# Exploring a nanobody interface, variant by variant

The target is a thiaminase-2/PQQC domain-containing protein from Pocilloporidae.

Target sequence: MKNLRSSTAYKCNTYSISPLMAANKSAKEILASLRNEPFSVETEERLGSHAVVQEASAGTLPLAVVERLLCEQYHIIASDTLSMEHLVARFNANEIIREYFQFFLTGEKIAFDKLLSMAKAMKLSDSHLEGYEPRAEAQAYPSYLCRLVHYGEAPQIAAAIAVNFPAFGRMCSRLADALKKNYHMKEEDLEFLRFFGSGDLDDGAIKAIEAYNAEADKGTFKKVNYSDIKRAVRLLQAYEVMFWDSVFSNR

Starting nanobody, numbered sequentially rather than by an antibody scheme: QVQLQESGGGLVQAGGSLRLSCAASGRIDGRYLMGWFRQAPGKEREFVATITGFGGTKYYTDSVKGRFTISRDNAKNTVYLQMNSLKPDDTAVYYCAAQRFTFSISLEASAFDYWGQGTQVTVSS

Backbone model:
């Protein structure tokens, strides 16, 4: 007499009660996963070989491109400063989250002063900077950041900034090296670009995401899944590429 | 020229409190992080606490967390260290220090460009 065989060996692991299926990525794992996304790899390659730095390194970049960079950044940093002020107020009750955005706000204010110094060295007046008509493609970055700041959540914002920052910093450092070597600019006039080249925001972002998720686990904040974080990171990176492409373009 | 001026040190019994102040002048403004180091006799100068400008981010060494609070008054360009639940091990000369802000802050003494003259804190048993 043959027994009927159960097909329970063909059951997939279900999501119903598995502790492994309920586990969330840590904040560190989230940042690592985002940097391994195909869009992040493509962005790193695109910025790493960007024509702005290649032509500056060859001594063939028109200085008008550097002037356009400063004019666009004047409006970008002014907007990002307001966005960070909003975040500091929005998260005032959570010291870890508030202090991460306050750290960034402090950096933006210092960066703005350094931008004005570089612009003066390049003979760009304050009225020229204020009256400059920004390009839509260059201003997409601060426009999207402002949207995230008002309607998004801290994990989206903290991850997007932290993932993007090293690539931006490398661009700025390479441009500064080229402007010193090939355009004979003084180191003191390149401090705006140098300021971004030494940063690593990962530890602060990890702490901010962890603090947010602890409150979300208590029901104080709404939960933010990896898909929502990934979209914010992808779009901010895309707008970073659009910024550099627009700054380079003569139109 | 004195760029950083400490005050508020003194003698206190264990379990007591002290408040240190550091007034900065001239070029040491909100673009600098400011903070405190301490040095006990025969020991190396060690980091205690620092704060960035503009109502900023605070860092503490582990042995003072929960007992010490750093704060900053940007209008007066002054940093304070509130030291509660003091222990004999907190006995040291306390130095105010400042460094330029970067996006990658170092808490090593060598990263700080400006130093005060120091103020003695003595915690008796």
């Amino acid at each position: 007499m043959k027994n009927l065989r159960s097909s329970t060996a063909y059951k997939c692991n279900t999501y119903s009660i598995s502790p492994l299926m309920a586990a969330n990525k840590s904040a560190k794992e989230i940042l690592a996963s985002l940097r391994n996304e195909p869009f992040s790899v493509e962005t790193e390659e695109r910025l790493g070989s960007h024509a702005v730095v290649q032509e500056a390194s060859a001594g063939t970049l028109p200085l008008a491109v550097v002037e356009r960079l400063l004019c666009e950044q004047y409006h970008i940093i002014a907007s990002d400063t307001l966005s960070m002020e909003h975040l500091v107020a929005r998260f005032n009750a959570n010291e870890i989250i508030r202090e991460y955005f306050q750290f960034f706000l402090t950096g933006e204010k210092i960066a703005f002063d350094k931008l004005l110094s570089m612009a003066k060295a390049m003979k760009l007046s304050d009225s020229h900077l204020e009256g400059y008509e920004p390009r839509a493609e260059a201003q997409a970055y601060p426009s999207y950041l402002c949207r995230l700041v008002h309607y998004g959540e801290a994990p989206q914002i903290a991850a997007a900034i932290a993932v993007n920052f090293p690539a931006f910093g490398r661009m700025c450092s390479r441009l500064a090296d080229a402007l010193k070597k090939n355009y004979h600019m003084k180191e003191e006039d390149l401090e705006f670009l140098r300021f971004f080249g030494s940063g690593d925001l990962d530890d602060g972002a990890i702490k901010a995401i962890e603090a947010y998720n602890a409150e979300a686990d208590k029901g104080t904040f709404k939960k933010v899944n990896y898909s929502d974080i990934k979209r914010a990171v992808r779009l901010l990176q895309a707008y970073e590429v659009m910024f550099w492409d627009s700054v380079f373009s003569n139109r | 020229q004195v760029q950083l001026q400490e005050s508020g040190g003194g003698l206190v019994q264990a379990g007591g409190s002290l408040r240190l102040s550091c007034a900065a002048s001239g070029r040491i403004d909100g673009r600098y992080l400011m903070g405190w180091f301490r040095q006990a006799p025969g020991k190396e100068r060690e980091f205690v606490a620092t704060i960035t400008g503009f109502g900023g981010t605070k860092y503490y060494t582990d042995s003072v967390k929960g007992r010490f609070t750093i704060s900053r008054d940007n209008a007066k360009n002054t940093v304070y260290l509130q030291m509660n639940s003091l222990k004999p091990d907190d006995t040291a000369v306390y130095y105010c220090a400042a460094q330029r802000f970067t996006f990658s802050i170092s808490l090593e003494a060598s990263a700080f460009d400006y130093w005060g003259q120091g103020t003695q804190v003595t915690v008796s048993s």

All structures and binding outcomes here are computed predictions, not measurements.

## Variant 1

Q: How do G30K, G55F and S104K together affect the binder's affinity?

A: Predicted affinity increases, and these mutations are carried forward. The pose shifts, and Lys30 in CDR1 forms a salt bridge with target Glu99. In CDR2, where glycine only grazed target Gln102, Phe55 packs against target Tyr100, Phe103 and Gly204, and its backbone hydrogen-bonds to Lys207. In CDR3, Lys104 rests on target Gly197, replacing serine's faint contacts. No single mutation can take the credit.

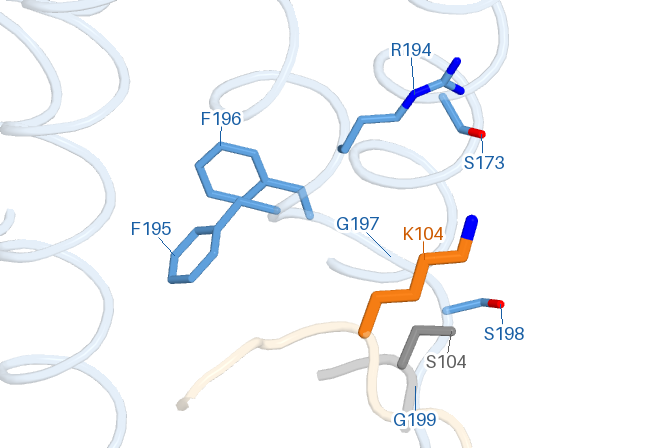
S104K, with the old side chain gray, the new one orange, and target residues including Ser173, Phe195 and Gly197 blue. In every panel, a dashed line is a polar contact in that particular model; the text goes by what most predictions agree on, which may be fewer bonds.

## Variant 2

Q: Suppose F54Y, F101W and T102P were present. Would this be a poorer binder?

A: Yes, a far poorer one is predicted, with no reliable pose. Binder Phe54 and Phe101 had both lain against target Phe103 and Thr106. Larger side chains may not fit there, or proline may distort CDR3.

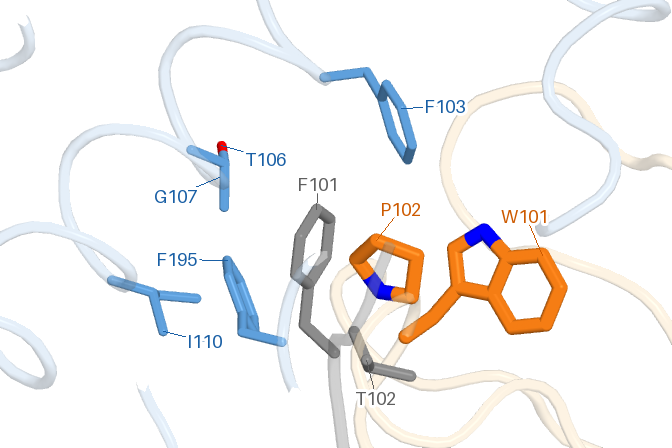
F101W and T102P overlaid on the earlier pose, near target Phe103, Ile110 and Phe195.

## Variant 3

Q: Should the R31L variant bind worse than the best design so far?

A: Yes, it is expected to bind worse. Binder Arg31 leaned on target Thr106, whereas leucine finds no lasting partner. The binder shifts, gaining hydrogen bonds to target Glu99 but losing the salt bridge to it. A long, polar side chain may suit this position better.

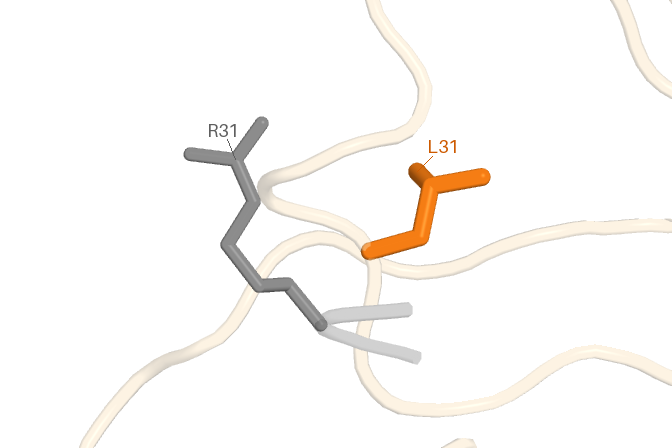
R31L, with no target residue close enough to draw.

## Variant 4

Q: What does F103D do to affinity?

A: It sharply lowers predicted affinity, leaving the binder's placement uncertain. Binder Phe103 sat among the target's Phe103, Phe104, Phe165, Phe195 and Phe196. Aspartate probably sacrifices that packing and brings a charge that is costly to bury.

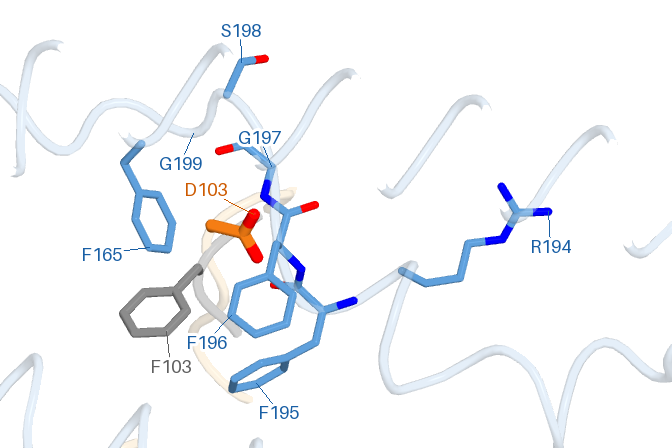
F103D overlaid on the earlier pose, near target Phe165, Phe195 and Phe196.

## Variant 5

Q: Is binding lost with F101W, T102Q and K104V?

A: Yes, modelled binding declines steeply, and no convincing complex emerges. Binder Phe101 and Thr102 had touched target Phe195, with binder Lys104 on target Gly197. Tryptophan, shared with variant 2, may be too bulky, but neither variant isolates it.

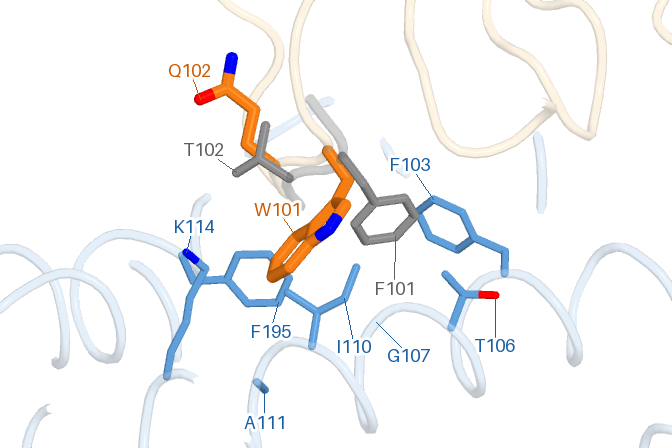
F101W and T102Q overlaid on the earlier pose, near target Thr106, Ile110 and Phe195.

## Variant 6

Q: What is the effect of F54L on affinity?

A: Computed affinity decreases greatly, with no dependable pose. Binder Phe54 covered target Gln102, Phe103 and Thr106. Leucine is also hydrophobic, so this helical surface seems to need the breadth of a flat ring.

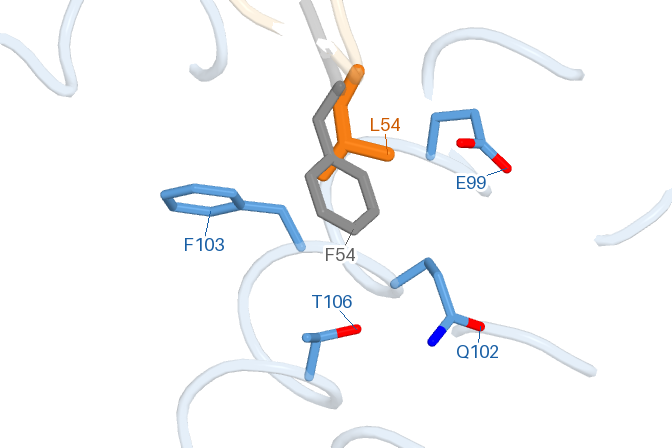
F54L overlaid on the earlier pose, near target Gln102, Phe103 and Thr106.

## Variant 7

Q: If F103M were present, would the binder be poorer?

A: Yes, much poorer in the prediction, which cannot place it confidently. Unlike aspartate, methionine brings no charge to the target's phenylalanine cluster. This suggests that the cluster favors a rigid aromatic partner over a flexible hydrophobic one.

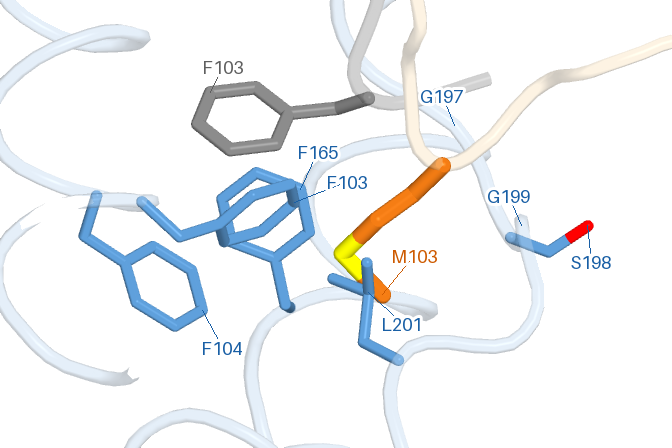
F103M overlaid on the earlier pose, near target Phe103, Phe104 and Phe165.

## Variant 8

Q: In deciding what to keep, should we expect F101M to bind worse than the best design so far?

A: Yes, it is predicted to bind far worse, with no trustworthy pose. Binder Phe101 spanned target Phe103, Thr106, Gly107, Ile110 and Phe195. Glycine leaves room for a ring to lie against a helix, and methionine probably fills that space poorly.

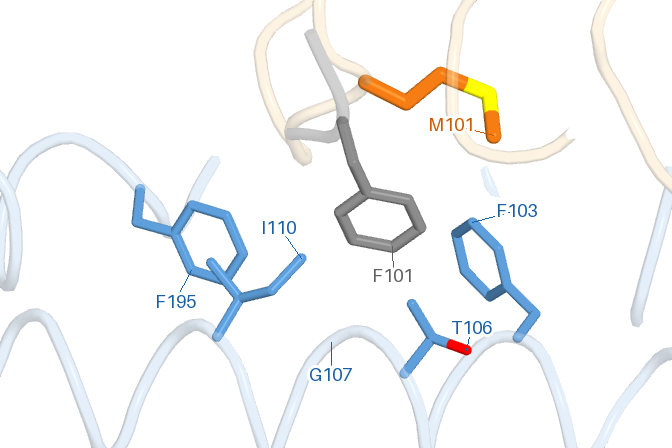
F101M overlaid on the earlier pose, near target Gly107, Ile110 and Phe195.

## Variant 9

Q: What do F55K, Y59L and F103G do to affinity?

A: They lower computed affinity greatly, and the pose is unresolved. Binder Tyr59 only brushed target Asp200, so the likelier causes are the rings removed from beside target Tyr100 and from the phenylalanine cluster.

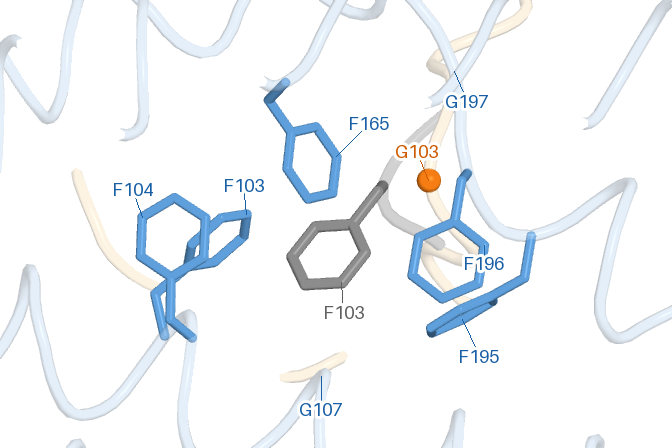
F103G overlaid on the earlier pose, near target Phe104, Phe165 and Phe196.

## Variant 10

Q: Is binding lost with R31K, G56W and Y59S?

A: No, predicted binding is about the same, though the mutations are not kept. Binder Lys31 retains a light touch on target Thr106. Trp56 and Ser59 make no steady contact, and their predecessors only skimmed target Lys207 and Asp200. These positions may have little to lose, although binder Phe55 trades target Phe103 and Lys207 for Ile96 and Glu99.

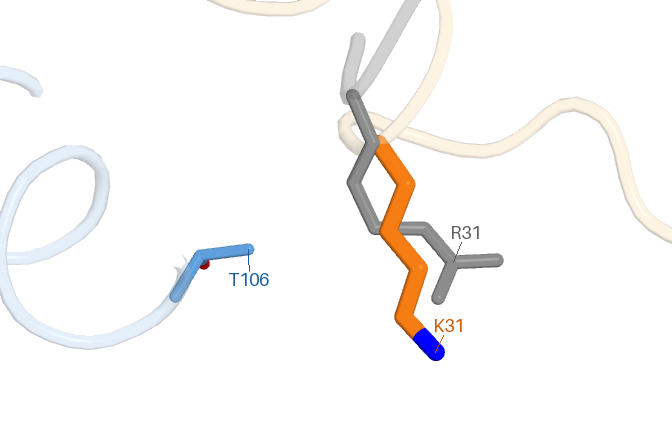
R31K beside target Thr106.

## Variant 11

Q: How do F54G, F55V and T57I affect affinity?

A: Modelled affinity falls a long way, with no credible pose. CDR2 gives up the rings that met target Phe103, and isoleucine lacks the hydroxyl that let binder Thr57 hydrogen-bond to target Asp203. Any of these losses could contribute.

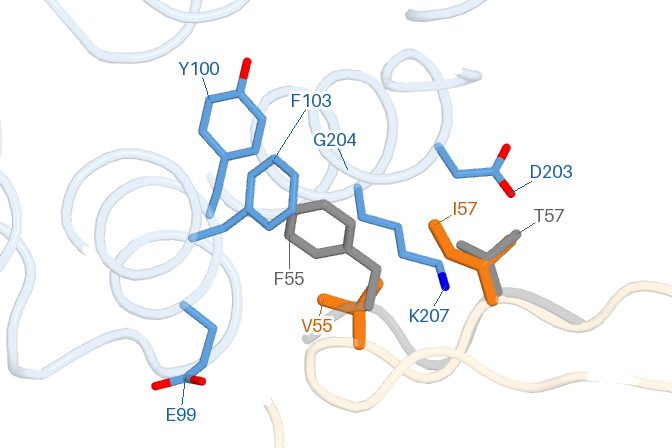
F55V and T57I overlaid on the earlier pose, near target Tyr100, Phe103 and Asp203.

## Variant 12

Q: Suppose the binder carried F54S. Would it bind more poorly?

A: Yes, far more poorly, by prediction. Serine still touches target Gln102 but no longer Phe103 or Thr106. The pose shifts, breaking binder Lys30's salt bridge and pulling binder Phe55 off target Tyr100 and Phe103. The ring at position 54 apparently helps hold other contacts in place.

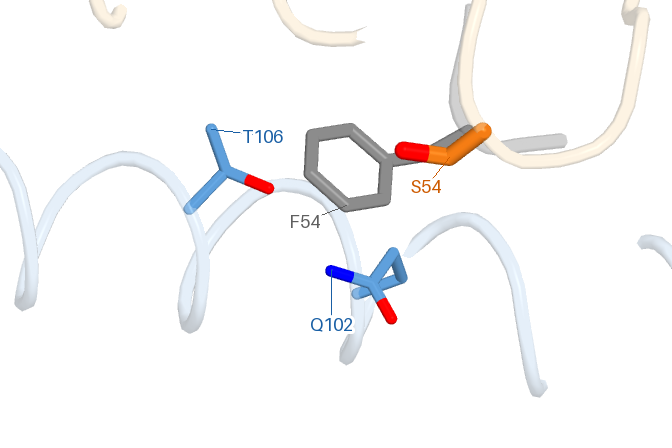
F54S beside target Gln102 and Thr106.

## Variant 13

Q: Should the variant with R31S, F54Q and F101N bind worse than the best design so far?

A: Yes, far worse binding is expected, with no clear placement. All the replaced residues packed against target Thr106. Polar amides probably substitute badly for the rings, consistent with the single mutations at binder positions 54 and 101.

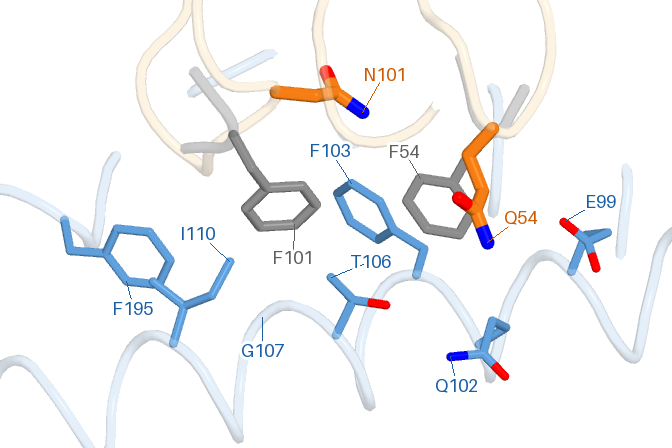
F101N and F54Q overlaid on the earlier pose, near target Gln102, Phe103 and Thr106.

## Variant 14

Q: What does R100Y do to affinity?

A: It raises predicted affinity and is carried forward. Binder Arg100 had no stable contact, whereas the new tyrosine packs against target Ile110. Its ring plausibly extends the hydrophobic patch that binder Phe101 already forms there.

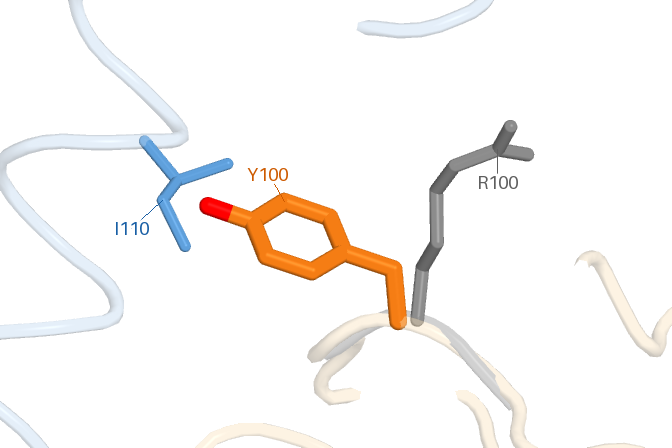
R100Y beside target Ile110.

## Variant 15

Q: Is binding lost with A111G?

A: No, it is predicted to be preserved. Neither alanine nor glycine at this CDR3 position steadily touches the target, which probably explains the tolerance. The best design so far keeps alanine.

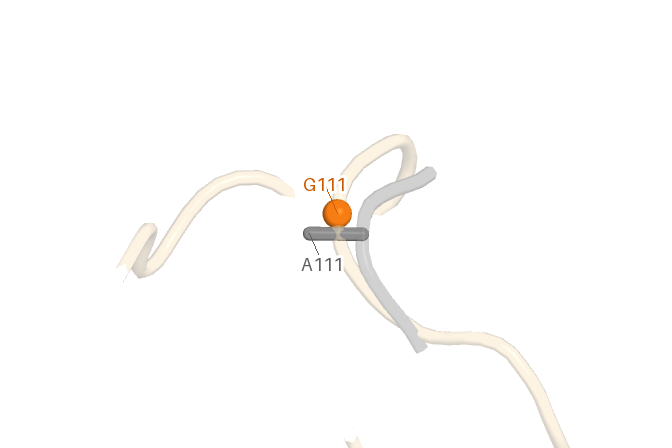
A111G, with no target residue near enough to show.

## Variant 16

Q: What effect do F54V, F55L and Y100R have on affinity?

A: Computed affinity decreases sharply, with no reliable pose. The binder loses its CDR2 rings against target Phe103 and its tyrosine against target Ile110. Branched hydrophobic side chains may be poor replacements, but their effect cannot be separated from the return to arginine.

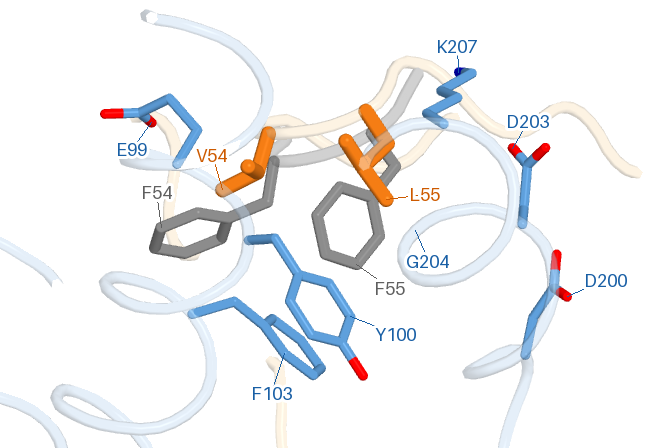
F55L and F54V overlaid on the earlier pose, near target Tyr100, Phe103 and Gly204.

## Variant 17

Q: Suppose R31L were made now that the binder carries Tyr100. Would it be a poorer binder?

A: Yes, a far poorer one is predicted. As in variant 3, the contact with target Thr106 disappears and the pose shifts. Binder Lys30 loses target Glu99, and the CDR2 rings lose contacts with target Phe103 and Tyr100. The contacts do not explain why the penalty is larger here.

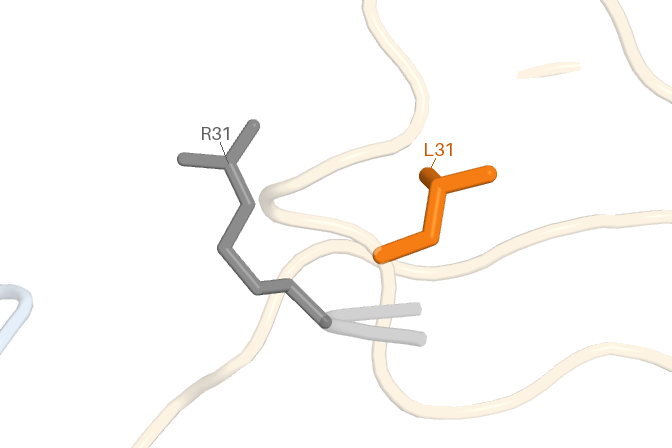
R31L, with no target residue within drawing range.

## What this target wants

The best design overall carries G30K, G55F, R100Y and S104K. It is predicted to bind far better than the start, with moderate confidence in its interface.

Final sequence: QVQLQESGGGLVQAGGSLRLSCAASGRIDKRYLMGWFRQAPGKEREFVATITGFFGTKYYTDSVKGRFTISRDNAKNTVYLQMNSLKPDDTAVYYCAAQYFTFKISLEASAFDYWGQGTQVTVSS

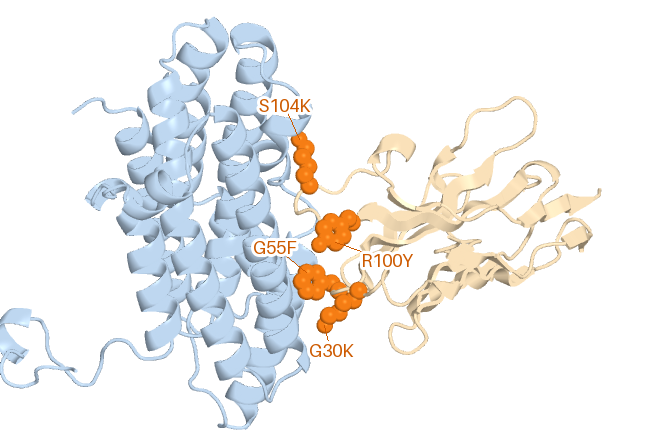
The final complex, with the target pale blue, the binder pale orange and the side chains that differ from the start as orange spheres.

The predictions favor phenylalanine at binder positions 54, 101 and 103. The first two lie along the target helix bearing Gln102 to Ile110, and the last enters the target's phenylalanine cluster. Tyrosine at binder position 100 adds packing on target Ile110. Binder Phe55 extends the aromatic surface to target Tyr100, though it is never tested alone.

Around this core, the favored design is polar. Its Lys30 pairs with target Glu99, and its Arg31 rests on target Thr106. Its Thr57 hydrogen-bonds to target Asp200 and Asp203, and its Lys104 to target Ser173, while binder residues 102 to 104 hydrogen-bond to the backbone of target Phe195.

Binder positions 56, 59 and 111 appear tolerant of the changes tried. The predictions argue against leucine at position 31 and against replacing the core rings, even with hydrophobic leucine or methionine. Larger aromatics at 54 and 101 also look unpromising, although they appear only alongside other mutations.